# Side-chain choices for a minibinder against bacterial cytidine deaminase

This site on bacterial cytidine deaminase poses a mixed chemical problem. Along a largely helical surface, alanines and leucines lie among charged and polar side chains, so a binder must cover nonpolar atoms while leaving polar groups with either water or a partner.

Target sequence: MIYRETGRESRQRDLEEVHSVDAKQQAAQHQGETDRALIRAADQARRFAYVPYSGFRVGAALLDEKGCLFSGCNVENASYGATCCAERTAVFKAISEGAGKIRRMAVVCDQDKPCMPCGICRQVLAEFATEDFLLLAAAADGSYRAYTIEGLLPDAFSL

Starting binder sequence: GAPPKGSPEYLRYEVYYLTRLIRLELELIAVYEEIEKRGSATPEERERYRYLKREIAEAERALQ

Predicted starting complex, target first:
């Protein structure tokens, strides 16, 4: 029988060697933790959706370039043109509270597929997004796809 | 400690700790990015790394 040596020294040394070749991987892992937290915030906002006409709840949460979090939900109106989507609700709240440009947004809704913003919301996001902006379109199971502004609005500004 | 899950108080509590968690994670990413550029960690960065890891763990526990 061969005993393998394990110990506190090995774990302590690994932690103290934080500068290793794994720094890029660690940054990516912690970006993933940030993205999951943003999706959770969007999911919490979804619970407040006002949807008496469709029953379809959407939540959004955005992170501005200063690291501030703003969230919103869709708010329906009997008059079609007065309905406000979750994405616009979050963006307009952030702007009216003095937010910087938007670095990231998560969108969550009641469907099993990634929740994609509509064309109007994509254009609103394009107005305020940073160059490195990503939209996290989440599905109900917690999985998500990431989209750039170009991916959401190909040919967004040839006019 | 934490308010009952599902209560209005819990929703505010959860937003607070999610905001804190996101800010702590972004700071940790910045530390790793500086280490990547330089190729090694400074003593100050090692200290900051340890602090951030503790605070992240605390925020994660609060959200359980």
């Amino acid at each position: 029988m061969i005993y393998r040596e394990t110990g506190r020294e090995s774990r302590q040394r690994d932690l103290e060697e934080v500068h290793s070749v794994d720094a890029k991987q660690q940054a990516a892992q912690h970006q993933g933790e940030t993205d999951r937290a943003l999706i959770r915030a969007a999911d919490q906002a979804r619970r407040f959706a006002y949807v008496p006409y469709s029953g379809f709840r959407v939540g959004a949460a955005l992170l501005d370039e200063k690291g501030c979090l703003f969230s919103g939900c869709n708010v329906e109106n009997a008059s079609y043109g007065a309905t406000c989507c979750a994405e616009r609700t979050a963006v307009f709240k952030a702007i009216s509270e003095g937010a910087g440009k938007i670095r990231r947004m998560a969108v969550v809704c009641d469907q099993d597929k990634p929740c994609m913003p509509c064309g109007i919301c994509r254009q609103v996001l394009a107005e305020f997004a940073t160059e490195d902006f990503l939209l996290l379109a989440a599905a109900a199971d917690g999985s998500y796809r990431a989209y750039t502004i170009e991916g959401l609005l190909p040919d967004a500004f040839s006019l | 400690g934490a308010p009952p899950k599902g209560s209005p108080e819990y929703l505010r509590y959860e937003v607070y700790y999610l905001t804190r968690l996101i800010r702590l994670e972004l700071e940790l990413i910045a530390v790793y990015e500086e280490i990547e550029k330089r190729g090694s960690a400074t003593p100050e960065e090692r200290e900051r790394y340890r602090y951030l890891k503790r605070e992240i763990a605390e925020a994660e526990r609060a959200l359980q």

The 64-residue binder lays its first helix along the site, with the second helix alongside. All structures and outcomes here are computed predictions, with no measured affinities behind them. Each mutant is made from and compared with the current lead, initially the starting design, and its changes carry forward only if it ranks higher.

Mutant 1. How would binding shift if the binder took on I29M? Result: It is predicted to weaken greatly. Ile29, in the first helix, rests against the target's His30 and Gln31. With methionine, no reliable bound arrangement emerges. The spot may need a compact, branched side chain, though there are no new contacts to support that inference.

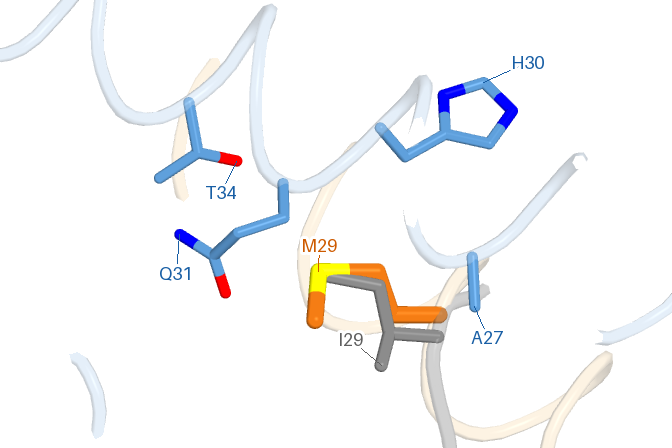
I29M near target His30 and Gln31, with the old side chain gray, the new one orange and target residues blue. Only one of the repeated predictions is pictured each time, with dashes for its possible hydrogen bonds; the discussion ignores those that don't recur across predictions.

Mutant 2. Is R46E a change I would regret ordering? Result: Not really; predicted binding is about the same. Arg46, in the second helix, only grazes target Glu16, Glu17 and Val18. Glutamate instead meets target Leu15 and forms a salt bridge with target Arg11. The binder's Arg50 also ends up near that arginine, and their repulsion may offset the gain.

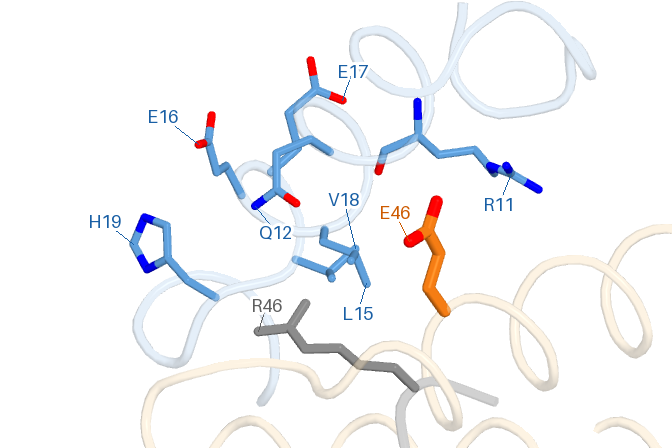
R46E with target Arg11, Leu15, Glu16, Glu17 and Val18.

Mutant 3. Would Y49F make a stronger or a weaker candidate? Result: Neither; it is modelled as equivalent. Tyr49, in the second helix, leans on target Val18, whereas phenylalanine, lacking the hydroxyl, keeps no lasting contact. That interaction seems to contribute little.

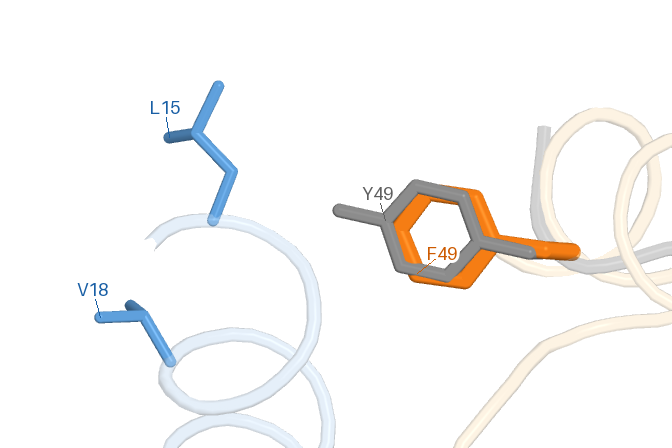
Y49F with target Leu15 and Val18.

Mutant 4. Is binding preserved, improved or reduced following A41K? Result: Preserved, by prediction. Ala41, in the binder's connecting loop, scarcely reaches target Val18, while the longer lysine lies against it. A flexible chain touching this peripheral spot probably buries too little surface to matter.

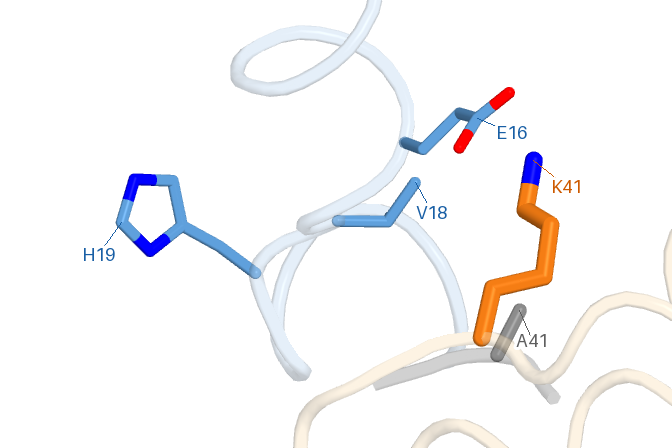
A41K with target Glu16, Val18 and His19.

Mutant 5. Is I22M a help, a hindrance or neither? Result: A predicted hindrance. Ile22, midway along the first helix, nestles among target Thr34, Ala37, Leu38, Leu63 and Leu69. With methionine the binder docks differently, and the new side chain meets target His30 and Gln31. Both amino acids are nonpolar, so isoleucine's shape is the likely reason it suits this hydrophobic patch.

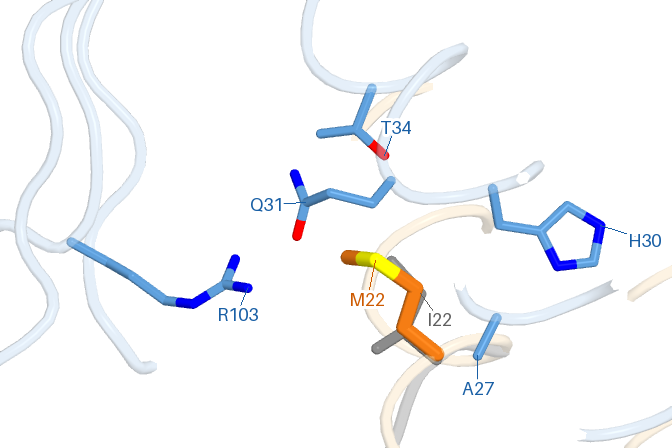
I22M near target His30, Gln31 and Thr34, with the old binder superimposed on the new pose.

Mutant 6. Up, down or flat: binding after L28R, R46N and Y49V? Result: Down, as computed. In the first helix, Leu28 gives up its packing against target His30, and arginine merely brushes target Ala23. In the second, Asn46 skims target Glu17, and Val49 loses the tyrosine's contact with target Val18. The binder shifts: its Leu11 replaces its Glu14 against target Gln44, and its Arg23 loses a hydrogen bond to the backbone of target Gly67. No single change can be blamed.

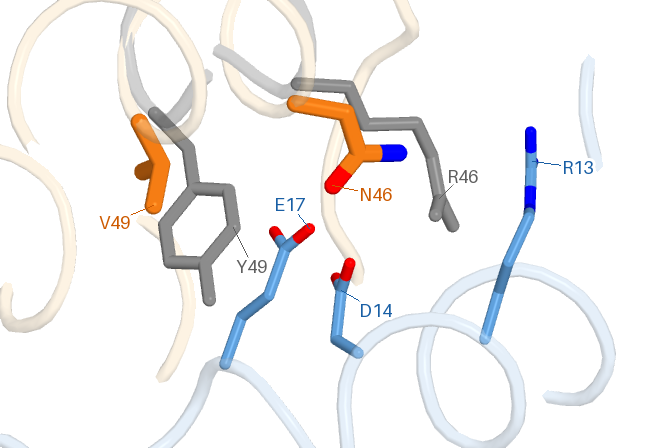
R46N and Y49V near target Arg13, Asp14 and Glu17, with the old binder superimposed on the new pose.

Mutant 7. How would binding respond to L18M? Result: It is expected to weaken. Leu18, in the first helix, covers target Ala37, Arg40 and Ala41. Methionine lies against target Glu33 in a shifted pose, and binder Glu14, Ile22 and Arg23 lose their respective contacts with target Gln44, Thr34 and Gly67. Leucine's forked tip may seat the helix better over the small alanines.

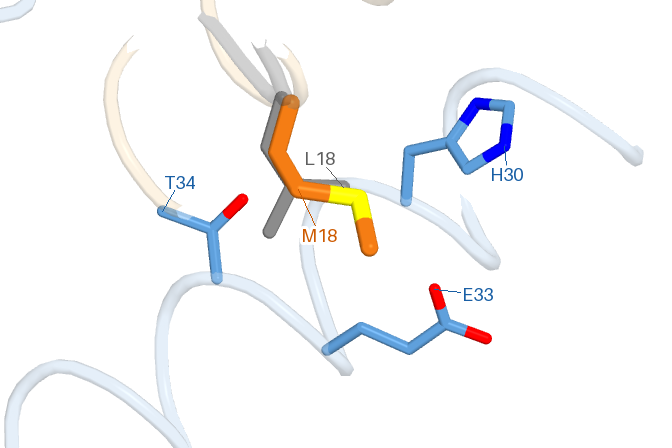
L18M near target His30, Glu33 and Thr34, with the old binder superimposed on the new pose.

Mutant 8. Would I regret ordering G39F? Result: Not really; computed binding is essentially unchanged. Neither glycine nor phenylalanine at this loop position holds on to the target, so the added ring has no evident partner. The binder does dock differently, which these contacts do not explain.

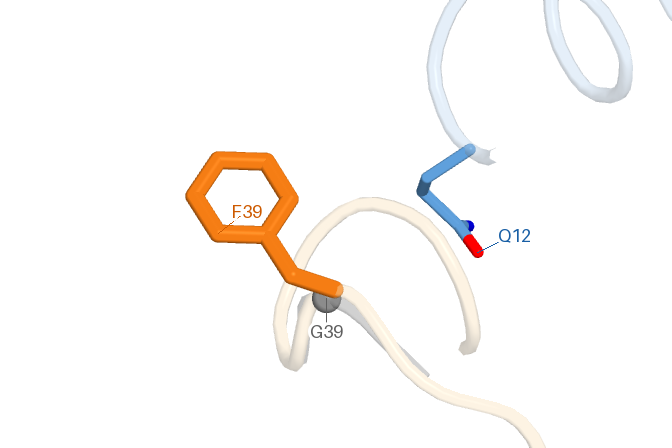
G39F with target Gln12, the old binder superimposed on the new pose.

Mutant 9. Would V15S give a stronger or a weaker candidate? Result: Stronger, the prediction suggests. Val15, in the first helix, has no persistent target contact. Serine's hydroxyl forms a hydrogen bond with target Gln44, and binder Leu11 now packs against that glutamine too. A small polar group plausibly suits the neighbouring amide better than valine's methyl groups do. V15S is carried forward in the current lead.

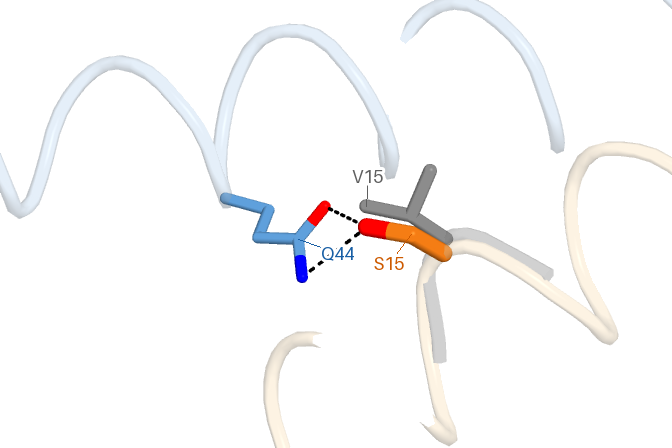
V15S with target Gln44.

Mutant 10. Does E36M preserve, improve or reduce binding? Result: It reduces predicted binding. Glu36, late in the first helix, lies against target Lys24, and methionine touches both that lysine and target Ala23. Losing a negative charge near lysine may outweigh the extra packing, although the glutamate shows no salt bridge.

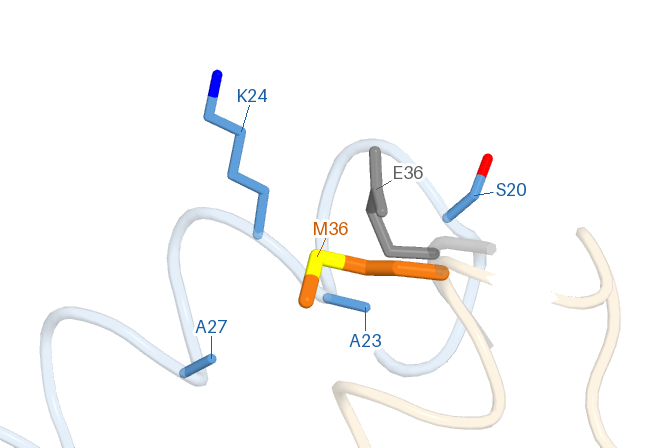
E36M with target Ala23 and Lys24.

Mutant 11. What is the verdict on L28G, R50P and L63Y: help, hindrance or neither? Result: A large hindrance to modelled binding. Gly28 hardly reaches target His30, which leucine covered. In the second helix, Pro50, like the arginine before it, stays clear of the target, while Tyr63 keeps the packing against target Arg40 but loses the backbone hydrogen bond. Binder Arg46 gains contact with target Leu15, but binder Glu14 loses its salt bridge to target Arg40, and binder Leu11 and Ser15 lose contacts with target Gln44. Glycine and proline both tend to destabilize helices, which may contribute, but the effects cannot be separated.

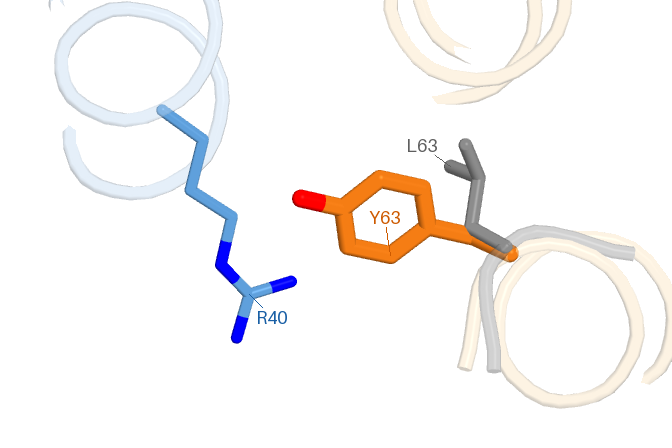
L63Y with target Arg40.

Mutant 12. Up, down or flat: binding with E33Q, E34Q and K53R? Result: Flat, by prediction. Binder Glu33 and Lys53, one on each helix, only graze target Ala27 and His30 respectively, and binder Glu34 has no stable contact. None of the replacements engages the target. The hydrogen bond from binder Ser15 to target Gln44 also disappears, so that bond alone may not explain the benefit of serine.

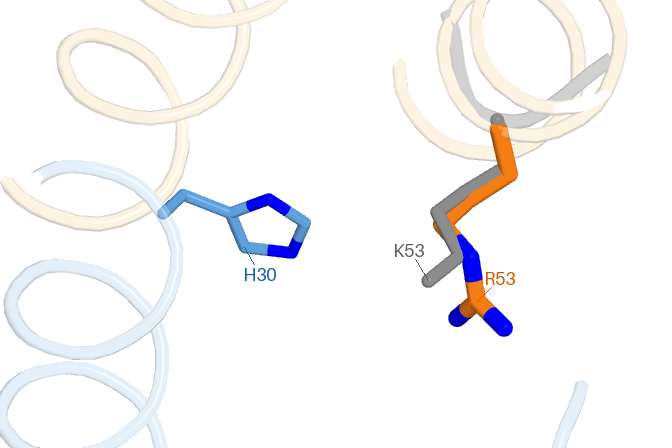
K53R with target His30.

Mutant 13. How would binding shift with E25Q, L26F and K53L? Result: It is predicted to weaken. In the first helix, Gln25 keeps glutamate's hydrogen bond to target His30 and adds one to target Glu33. Position 26 leaves target Thr34, its new ring reaching target Glu65, Lys66 and Gly67, while Leu53 remains marginal, like the lysine it replaces. Farther away, binder Leu11, Glu14 and Ser15 lose contacts with target Gln44. Those losses may outweigh the local gains, though the responsible change is not isolated.

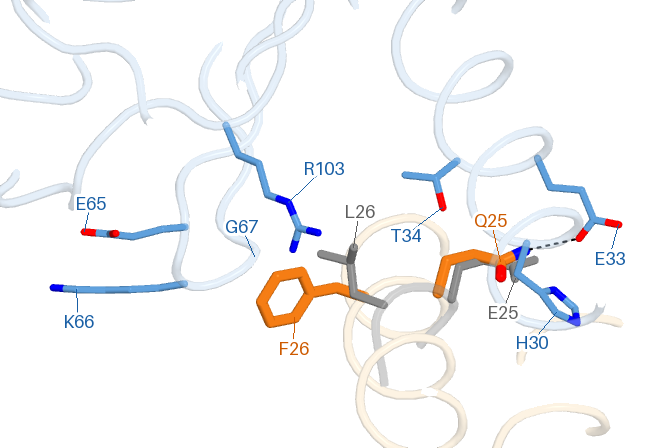
L26F and E25Q with target His30, Glu33, Thr34, Glu65, Lys66 and Gly67.

Mutant 14. Is T19L something I would regret ordering? Result: Probably; computed binding gets worse. Thr19, in the first helix, just brushes target Leu69, and leucine packs against it, while binder Arg46 loses contact with target Glu16. Pairing leucines looks chemically favorable, so the local contacts do not explain the decline.

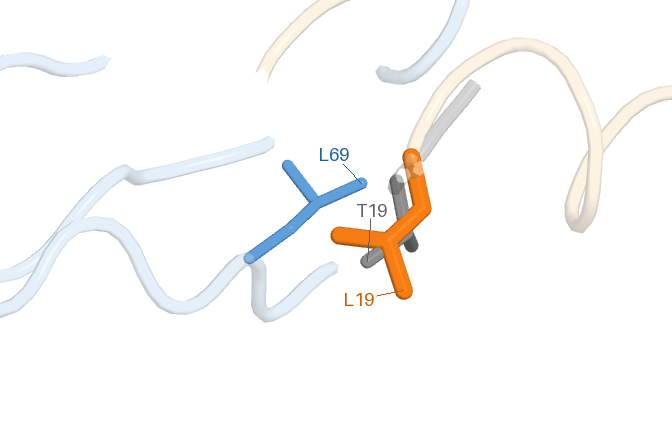
T19L with target Leu69.

Mutant 15. Would L28Y make a stronger or a weaker candidate? Result: Far weaker, according to the prediction. Leu28 sits against target His30, but with tyrosine the binder cannot be placed reliably. The larger, rigid ring may not fit beside the histidine as leucine does.

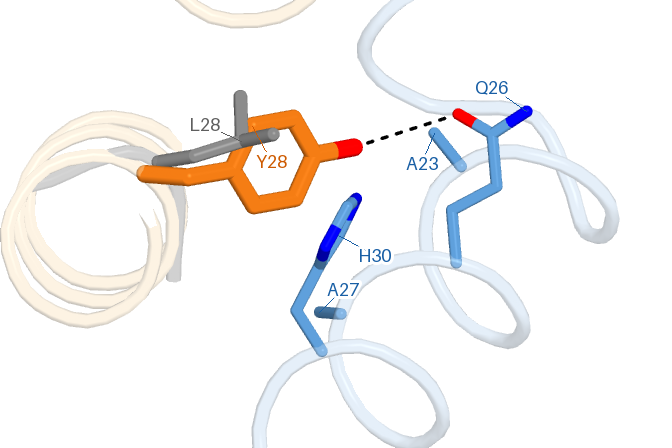
L28Y with target Ala23, Gln26, Ala27 and His30.

Mutant 16. Is binding preserved, improved or reduced after E14Y, I29Y and S40G? Result: Sharply reduced, as modelled. In the current lead, Glu14 forms a salt bridge with target Arg40 and a hydrogen bond with target Gln44, Ile29 meets target His30 and Gln31, and the loop's Ser40 has no steady partner. The mutant yields no trustworthy complex. Lost charge pairing and added bulk are both plausible causes, and the changes cannot be judged individually.

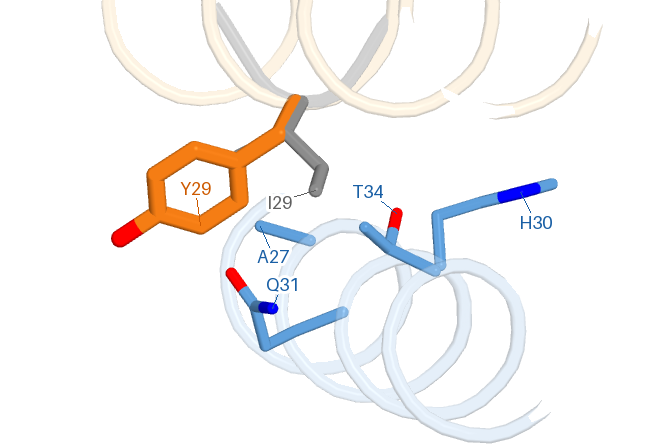
I29Y near target His30 and Gln31, with the mutant superimposed on the earlier design's pose.

Mutant 17. Are L11Y, T19R and E25L together a help, a hindrance or neither? Result: A help to predicted binding. All lie in the first helix. Tyr11 retains leucine's backbone hydrogen bond to target Gln44 and its packing against target Gln44 and Phe48, and also reaches target Arg47. Binder Arg19 lies against target Leu69, which threonine only grazed. Binder Leu25 gives up the hydrogen bond to target His30, but keeps the packing, removes a like charge near target Glu33 and adds contact with target Thr34. Binder Leu26 also gains target Gly67. Broader packing may explain the gain, and all three changes enter the current lead.

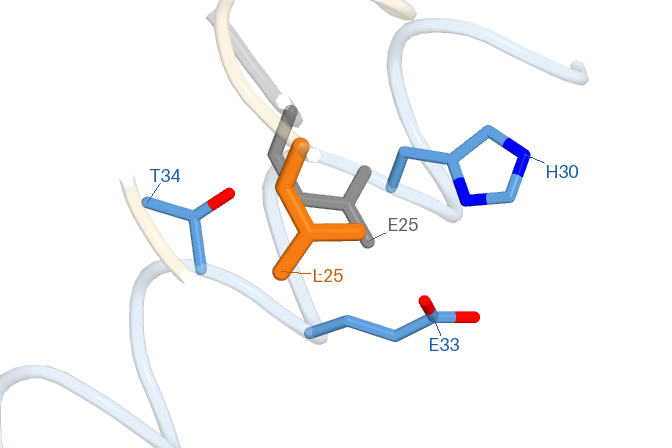
E25L with target His30, Glu33 and Thr34.

Mutant 18. Up, down or flat: binding after L25E? Result: Up, by prediction. The restored Glu25 loses leucine's contact with target Thr34 but regains the hydrogen bond to target His30, while binder Ile29 slips off target Ala27. That bond appears to be worth more than the lost packing and the repulsion from target Glu33. The change is kept, and it implies that the previous gain comes from L11Y, T19R or both.

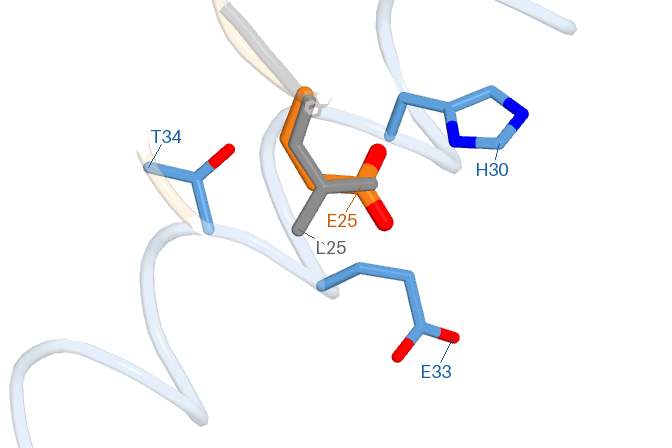
L25E with target His30, Glu33 and Thr34.

Mutant 18 is the best design overall. It differs from the start by L11Y, V15S and T19R, ranks far higher in predicted binding, and has a confidently modelled interface.

Final binder sequence: GAPPKGSPEYYRYESYYLRRLIRLELELIAVYEEIEKRGSATPEERERYRYLKREIAEAERALQ

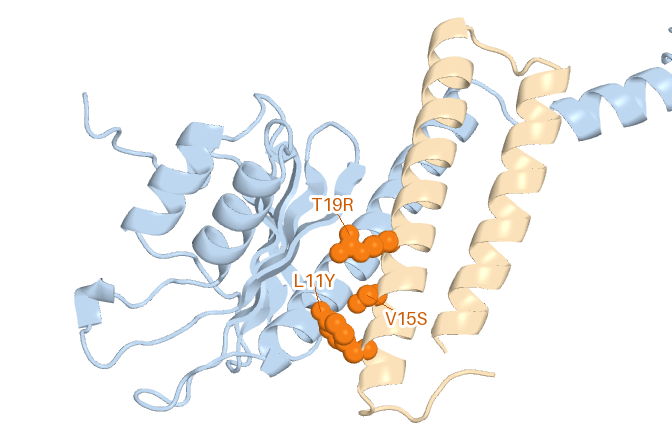
The whole final complex, with the target pale blue, the binder pale orange and the side chains from L11Y, V15S and T19R as orange spheres.

The predictions favor a binder whose first helix carries the interface, with branched nonpolar side chains at its centre: Leu18 over target Ala37 and Ala41, Ile22 in the target's leucine patch, and Leu28 and Ile29 around target His30. Binder Leu26 adds packing against target Thr34 and Gly67.

Around this core they favor polar partners: Glu14 for target Arg40, a small hydroxyl at position 15 for target Gln44, Glu25 for target His30, and Glu36 beside target Lys24. Binder Tyr10 and the backbone of binder Leu63 also form hydrogen bonds with target Arg40. Binder Tyr11 and Arg19 are supported as a pair, the former against target Gln44 and Phe48, the latter packing against target Leu69 and bonding to its backbone.

The predictions argue against methionine at binder positions 18, 22, 29 and 36, tyrosine at 28, and leucine at 19 or 25. Glycine and proline within the helices are suspect, though tested only in combination. The loop and second-helix changes tried singly make little difference. On this target, extra hydrophobic contact is a poor substitute for matching shape and polarity.